# Designing a minibinder for an archaeal leucine-rich repeat protein

The target is a leucine-rich repeat domain-containing protein from Archaea.

Target sequence: MELVTYRGEQISKQEAYALWKIEEQINEVPEFIIEGHQVVRLNLANASLHDLKLLTPLTHLKKLHLRYTAVDDLSPLTPLTNLQELHLGGTSVSDISPLRELKQLRYLGLRYTYVSDVAPLKDLPHLELVDLVGTMVPKRDAKLDELRSKGVEVII

Starting binder: QIYYEDNSKYTKEELEIIEEAHEDLHEALLKSGLSIEEIKEIHKVGAKAIKEAINEYREKYLKQ

Structure prediction before any mutation:
């Protein structure tokens, strides 16, 4: 694994380049945590981020915080199959179909988004909690009962 | 709140301001009667304005 230094940390070259591109778009240093020279946590809350394609090289991410950004299209997240926590509150998100691919998800925050359909979540085998406060999901939606029957805590 | 506890960039007070502003923006847009497409466009502009406002607040606070 080829390593370079980014902001005082030794990181794989590909992930360091991704962080540099993210820094360039948001005009600030992204908050990150590494394990074994790989980025495992990235906090971009309230950052001026609009292009999630910049995150696609960060395939070791376990936790991703995108609250209060203007992100909308989640399709770039599909290769991030190690994600366990994803926080999208206060974003422009409405279509969560890409999340069907994220089989490791345990915690999903969607509060104050425009999500109306949770069908993509039905077969996520490790999902423990989804936060739907202030979404467009009906409180009596039968899909919520299906999630609850599988042990998912639904906050709505 | 399961989504977050520690954010080294923002103080707790700043996070509360950001969250309240975004909640207010979200509520206003849902009540607007606008299409989802229009809401998303306005949300992006509003989110940028919130970030600019908090940055201006931080500049004044840090200089005093």
């Amino acid at each position: 694994m080829e390593l370079v230094t980014y902001r005082g940390e030794q990181i794989s070259k590909q992930e360091a380049y991704a962080l540099w591109k993210i820094e360039e778009q948001i005009n600030e240093v992204p908050e990150f945590i590494i394990e074994g020279h790989q980025v495992v946590r990235l906090n971009l809350a309230n950052a001026s981020l609009h292009d999630l394609k910049l995150l696609t090289p960060l395939t070791h991410l376990k936790k991703l915080h995108l609250r209060y950004t203007a992100v909308d299209d989640l399709s770039p997240l599909t290769p991030l199959t190690n994600l366990q926590e994803l926080h999208l509150g206060g974003t422009s998100v409405s279509d969560i179909s890409p999340l069907r691919e994220l089989k490791q998800l345990r915690y999903l925050g969607l509060r104050y988004t425009y999500v109306s359909d949770v069908a993509p979540l039905k077969d996520l085998p490790h999902l423990e909690l989804v936060d739907l406060v202030g979404t467009m999901v009906p409180k009596r939606d039968a899909k919520l009962d299906e999630l609850r029957s599988k042990g998912v805590e639904v906050i709505i | 709140q399961i989504y977050y506890e520690d954010n080294s960039k923002y103080t707790k007070e700043e996070l509360e301001i950001i969250e309240e502003a975004h909640e207010d923006l979200h509520e206003a847009l849902l009540k607007s009667g606008l299409s989802i497409e229009e809401i998303k466009e306005i949300h992006k502009v509003g989110a940028k304005a919130i970030k600019e406002a908090i940055n201006e607040y931080r500049e004044k606070y840090l200089k005093q």

None of these binders has been made or tested, so all structures and binding effects are predictions.

## K9L and L29I

Q: Binder loop residue K9 forms a salt bridge with target E28 and a backbone hydrogen bond to E31, while L29 in helix 1 grazes target Y114. What do K9L and L29I do?

A: Predicted binding is reduced. I29 rests against Y114, but L9 has no stable contact. Losing a positive charge beside the target's glutamates may outweigh the added packing.

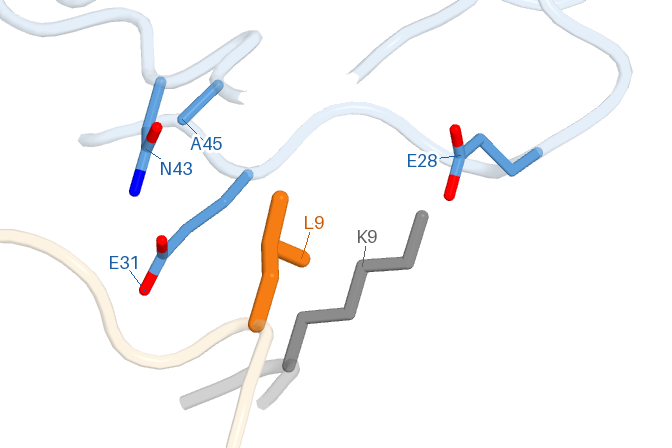
K9L near target E28 and E31, with the old side chain gray, the new one orange and target residues blue, as in all close-ups. In every panel, a dashed line is a polar contact in that particular model; a bond that most other predictions lack is treated as absent in the text.

## I18T and L29Y

Q: In helix 1, binder I18 lies against target N46 and Y68. How does I18T fare alongside L29Y, at the edge of target Y114?

A: Predicted affinity decreases sharply, and the binder cannot be placed reliably. Smaller, polar threonine may cover Y68 poorly, though the bulky tyrosine could also be responsible.

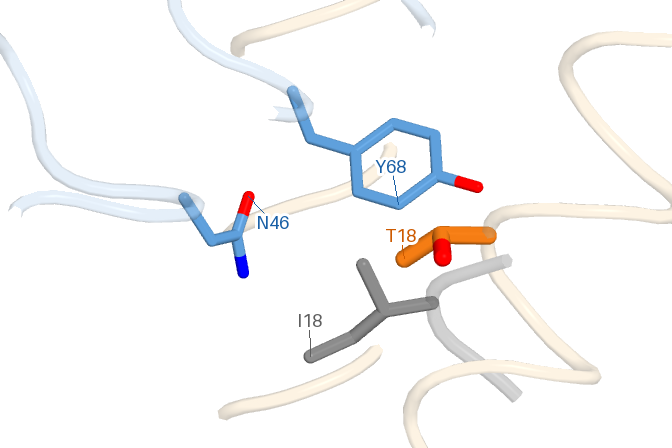
I18T with target N46 and Y68.

## I36F and I39L

Q: Binder I36 and I39, in helix 2, both touch target Y114. What follows from I36F and I39L?

A: Predicted binding is weaker. L39 keeps the contact, while F36 finds no lasting partner. A rigid ring may fit here less well than isoleucine.

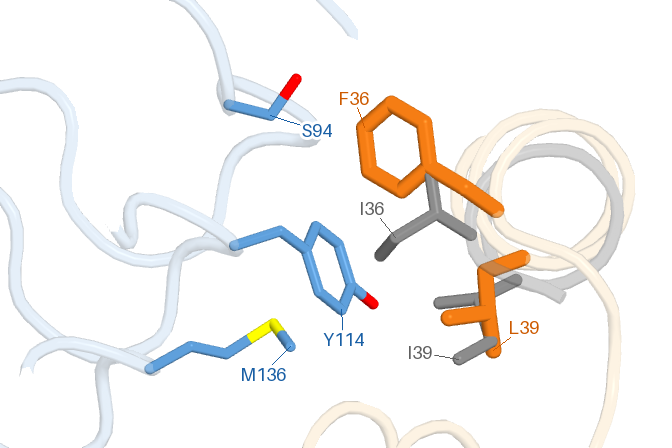
I36F and I39L near target Y114 and M136.

## N7L and E23P

Q: Binder loop residue N7 brushes target E31, N43 and A45, and E23 in helix 1 leans on target Y112. What happens with N7L and E23P?

A: The pair is predicted to diminish binding. L7 reaches A45 and Y68, and P23 still meets Y112, but binder S8 loses its hydrogen bond to E31. Proline cannot donate a backbone hydrogen bond and may disturb the helix.

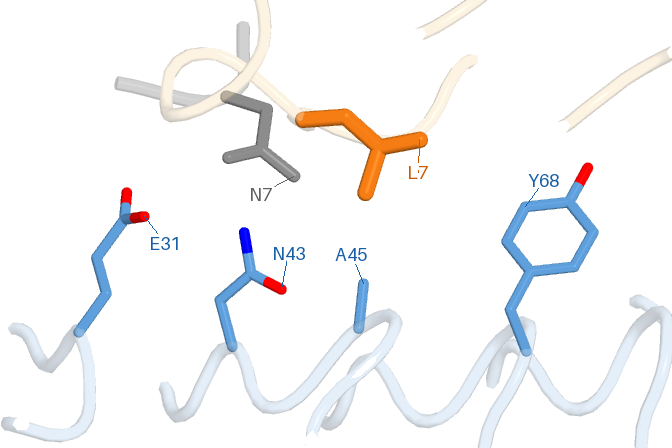
N7L among target E31, N43, A45 and Y68.

## H22Q and L29P

Q: Binder H22, in helix 1, sits against target Y68, and L29 skims target Y114. What about H22Q with L29P?

A: Predicted binding is much weaker, with no trustworthy model of the complex. Removing the ring beside Y68 and putting proline into the helix are both plausible causes.

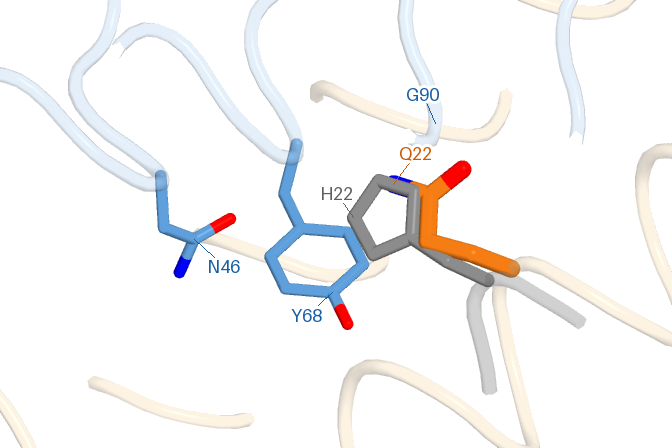
H22Q near target Y68 and G90.

## Y3D and I54V

Q: Binder loop residue Y3 hydrogen-bonds through its backbone to target H87, and I54 in helix 2 only just reaches target N46. Do Y3D and I54V matter?

A: Predicted binding is essentially unchanged, so the starting design remains the running best. D3 only grazes H87, and V54 loses touch. Binder I2 now meets H87 and D6 pairs with target R41, which may compensate.

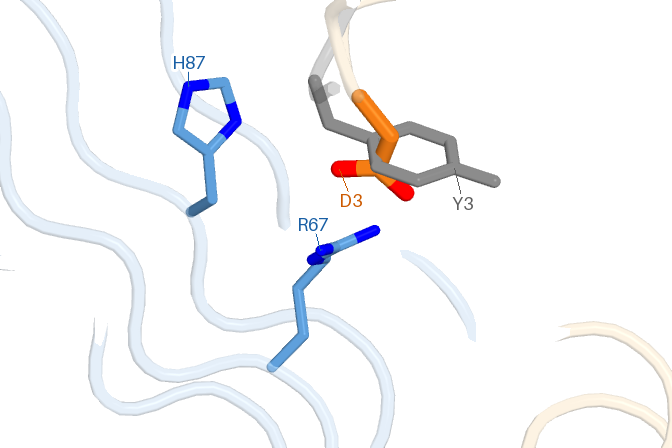
Y3D near target R67 and H87.

## I18L and H43L

Q: Binder H43, in helix 2, touches target T91 and Y114 and hydrogen-bonds to Y114 and the G90 backbone. What does H43L do with I18L, beside target N46 and Y68?

A: Predicted affinity decreases greatly, and the binder's position becomes uncertain. Leucine cannot make histidine's side-chain hydrogen bonds, although the altered branching at 18 may also matter.

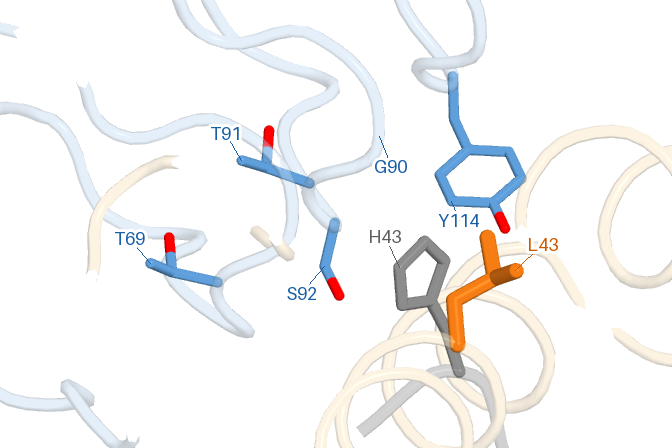
H43L, overlaid on the earlier design's pose, near target G90, T91 and Y114.

## E19Q and K44D

Q: Binder E19, in helix 1, pairs with target R67 and touches Y68, while K44 in helix 2 contacts target A70. How do E19Q and K44D fare?

A: Predicted binding is greatly reduced, and no dependable arrangement emerges. Neutral glutamine cannot form the salt bridge, and aspartate may be repelled by nearby target D72.

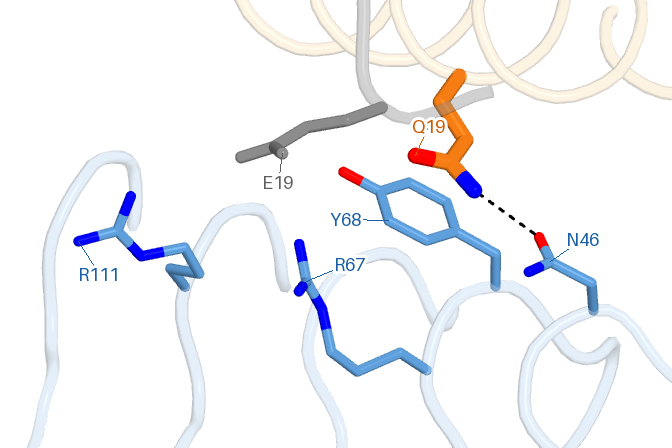
E19Q near target R67, Y68 and R111.

## Y4W and E23K

Q: Binder loop residue Y4 rests on target H65, and E23 on target Y112. What comes of Y4W and E23K?

A: Predicted binding is improved, and this design becomes the running best. K23 keeps the Y112 contact, while W4 shows no consistent contact in this model. The contacts do not explain the gain, and neither change can be credited alone.

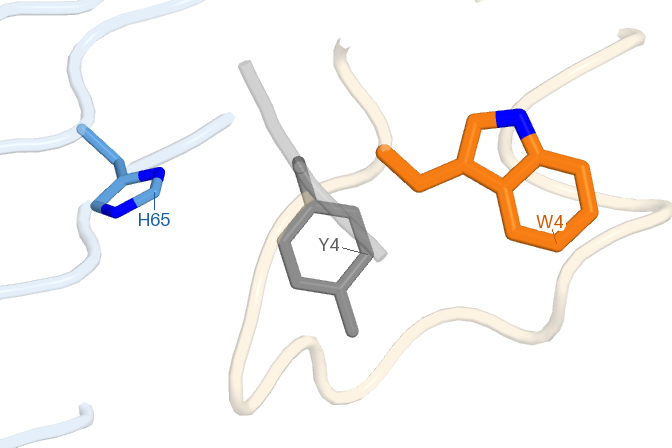
Y4W near target H65.

## A47T and K51Q

Q: In helix 2, binder A47 has no stable partner. Binder K51 forms a salt bridge with target E28, touches N46 and hydrogen-bonds to its backbone. What do A47T and K51Q do?

A: Predicted affinity increases, and both changes join Y4W and E23K in the running best. T47 nestles against target T69 and A70. Q51 gives up the salt bridge but hydrogen-bonds to the backbone of target N46, A47 and Y68. Threonine probably fills a small gap, while glutamine's amide, both donor and acceptor, suits exposed backbone.

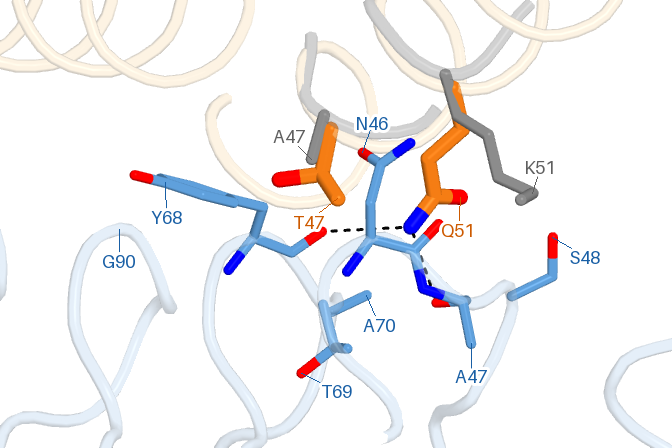
K51Q and A47T near target N46, A47, Y68, T69 and A70.

## L15Y and H22F

Q: In helix 1, binder L15 grazes target Y68. Binder H22 now contacts target Y68 and G90 and hydrogen-bonds to the G90 backbone. What follows from L15Y and H22F?

A: Predicted binding is about the same, and the running best stands. F22 keeps the packing without the hydrogen bond, and Y15 lies against A45 and Y68. A modest ring may suffice at 22, or Y15 may offset a loss.

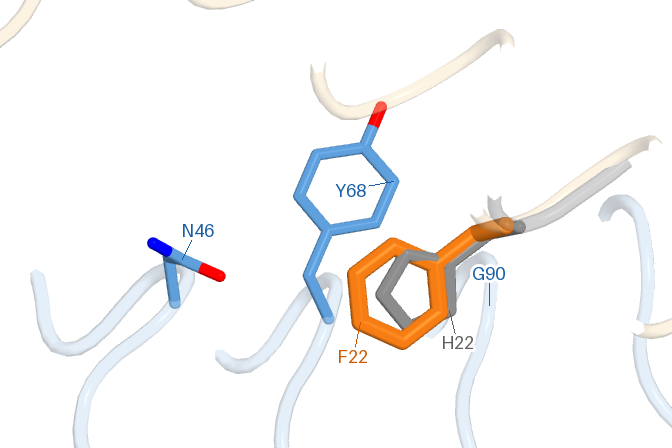
H22F near target Y68 and G90.

## L30T and K40E

Q: Binder L30, in helix 1, covers target Y114 and M136. Binder K40, in helix 2, pairs with target D72, hydrogen-bonds to S92 and S94, and touches Y114. What about L30T with K40E?

A: These changes are predicted to diminish binding substantially. T30 loses M136, and E40 retains only the S94 hydrogen bond. An acid near D72 probably turns attraction into repulsion, while threonine offers less hydrophobic surface.

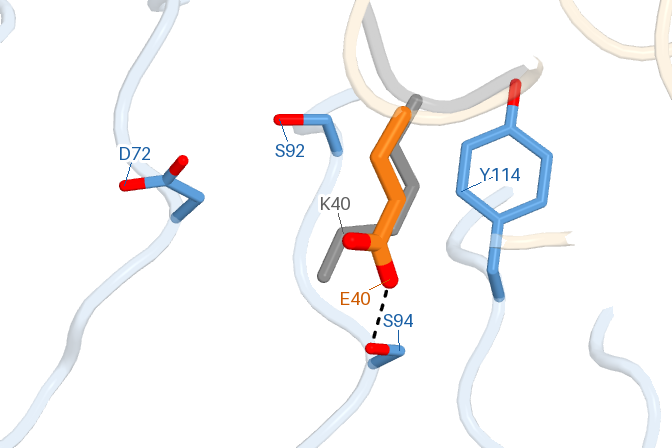
K40E near target D72, S92, S94 and Y114.

## L15A and H22W

Q: Binder L15 lightly touches target Y68, and H22 engages both Y68 and G90. How do L15A and H22W fare?

A: Predicted binding is far weaker. A15 makes no steady contact, and W22 keeps Y68 but loses G90. Tryptophan may be too large for a site that accepts phenylalanine, though trimming L15 could contribute.

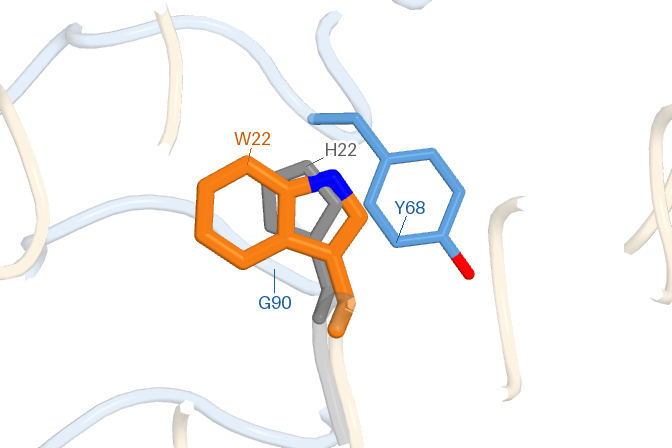
H22W with target Y68 and G90.

## L30V and Q51S

Q: Binder L30 spans target Y114 and M136, and Q51 bonds to the backbone of target N46, A47 and Y68. What do L30V and Q51S do?

A: Predicted affinity decreases. V30 only skims its partners, and S51 grazes N46 without the hydrogen bonds. Both side chains appear too short.

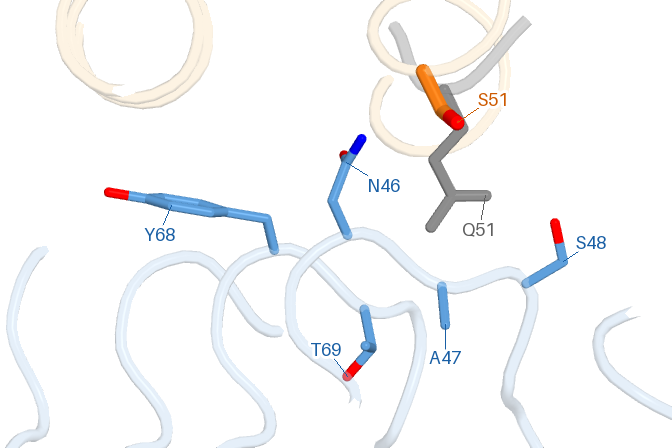
Q51S near target N46, A47 and Y68.

## H43T and T47W

Q: Binder H43 hydrogen-bonds to target Y114 and the G90 backbone, and T47 touches target T69 and A70. What happens with H43T and T47W?

A: Predicted binding is sharply reduced, even though W47 adds contacts with target A47 and Y68. T43 holds Y114, but both it and binder H22 lose their bonds to G90. Threonine may fall short of that backbone, or tryptophan may crowd the interface.

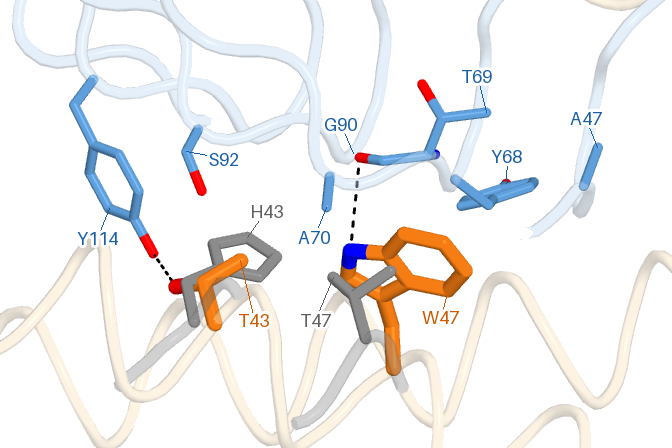
T47W and H43T near target Y68, T69, A70, G90 and Y114.

## K9H and E19W

Q: Binder K9 engages target E28 and E31. Binder E19 now pairs with target R111, hydrogen-bonds to Y68 and touches Y68 and Y112. What comes of K9H and E19W?

A: Predicted affinity decreases markedly. H9 bonds to the target V29 backbone instead, and W19 merely rests on Y68. The loss of their salt bridges is a likely cause.

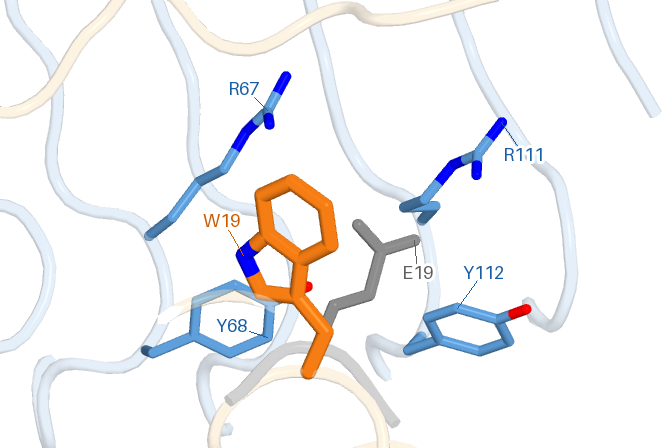
E19W near target R67, Y68, R111 and Y112.

## E19F and H26T

Q: In helix 1, binder H26 lies along target Y112, T113, Y114 and G134, hydrogen-bonding to Y114 and the Y112 and G134 backbones. How does H26T fare with E19F, which replaces target R111's partner?

A: Predicted binding is weaker. T26 still touches Y112 and Y114 but keeps only the Y112 hydrogen bond, and F19 contacts just Y112. Threonine probably lacks histidine's reach, and phenylalanine has no charge to offer R111.

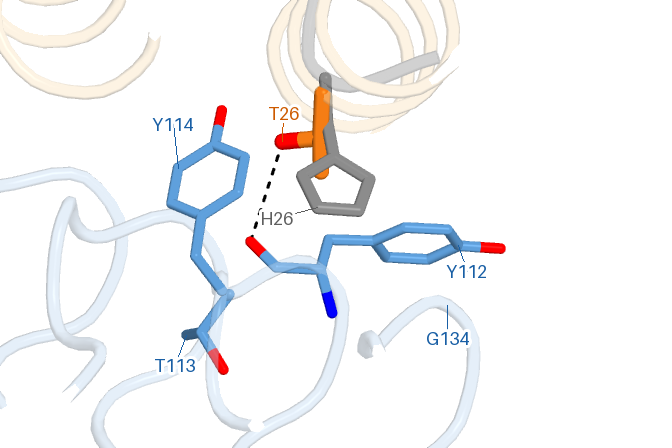
H26T with target Y112, T113, Y114 and G134.

## E19N and I36V

Q: Binder E19 links target Y68, R111 and Y112, and I36 touches target Y114. What do E19N and I36V do?

A: Predicted binding is reduced. N19 keeps Y68 but loses R111 and Y112, while V36 shifts to M136. Every replacement at 19 removes the charge and belongs to a design predicted to bind less well. This suggests the acid matters, although none is tested alone.

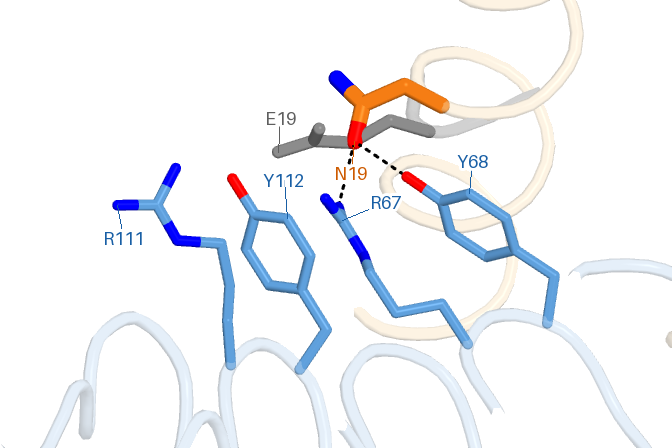
E19N near target Y68, R111 and Y112.

## The final design

The overall best carries Y4W, E23K, A47T and K51Q, and its predicted binding is much stronger than that of the starting design.

Final binder: QIYWEDNSKYTKEELEIIEEAHKDLHEALLKSGLSIEEIKEIHKVGTKAIQEAINEYREKYLKQ

Its interface is modelled with confidence. Here binder W4, which had no consistent partner when introduced, lies against target R67, H87, L108, G109 and D131 and makes a backbone hydrogen bond to H65.

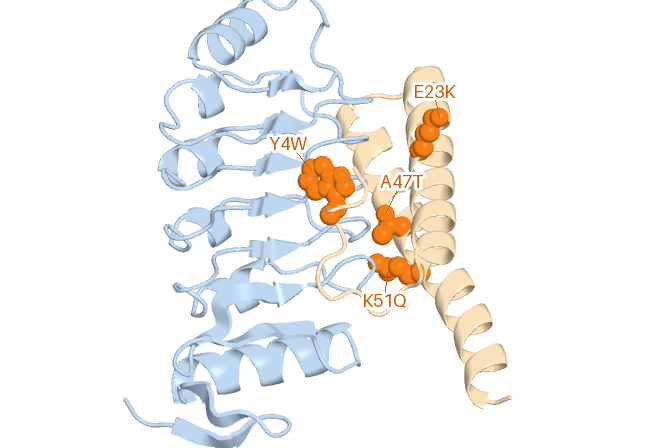
The final complex, with the target pale blue, the binder pale orange and side chains that differ from the start as orange spheres.

## What this target wants from a binder

Because the changes come in pairs, preferences at single positions are inferences.

The predictions favor hydrophobic cover for the target's tyrosines: binder I18 against Y68, L30 across Y114 and M136, and I36 and I39 against Y114. Binder position 22 suits a modest ring, histidine or phenylalanine, beside target Y68 and G90.

They also favor polar groups that reach the target's backbone: binder H26 at Y112 and G134, H43 at G90, and Q51 at N46, A47 and Y68, accompanied by a small threonine at binder position 47. Charges do best when complementary, with binder K9 facing target E28, E19 facing R111, and K40 and K44 facing D72. Binder W4 and K23 are favored as a pair, for reasons that remain unclear.

The predictions argue against proline within helix 1, acids at binder positions 40 and 44, removing the charge at 9 or 19, and shorter side chains at 26, 30, 43 or 51. Tryptophan at 19, 22 or 47 and phenylalanine at 36 also fare poorly, so extra bulk seems no substitute for a good fit.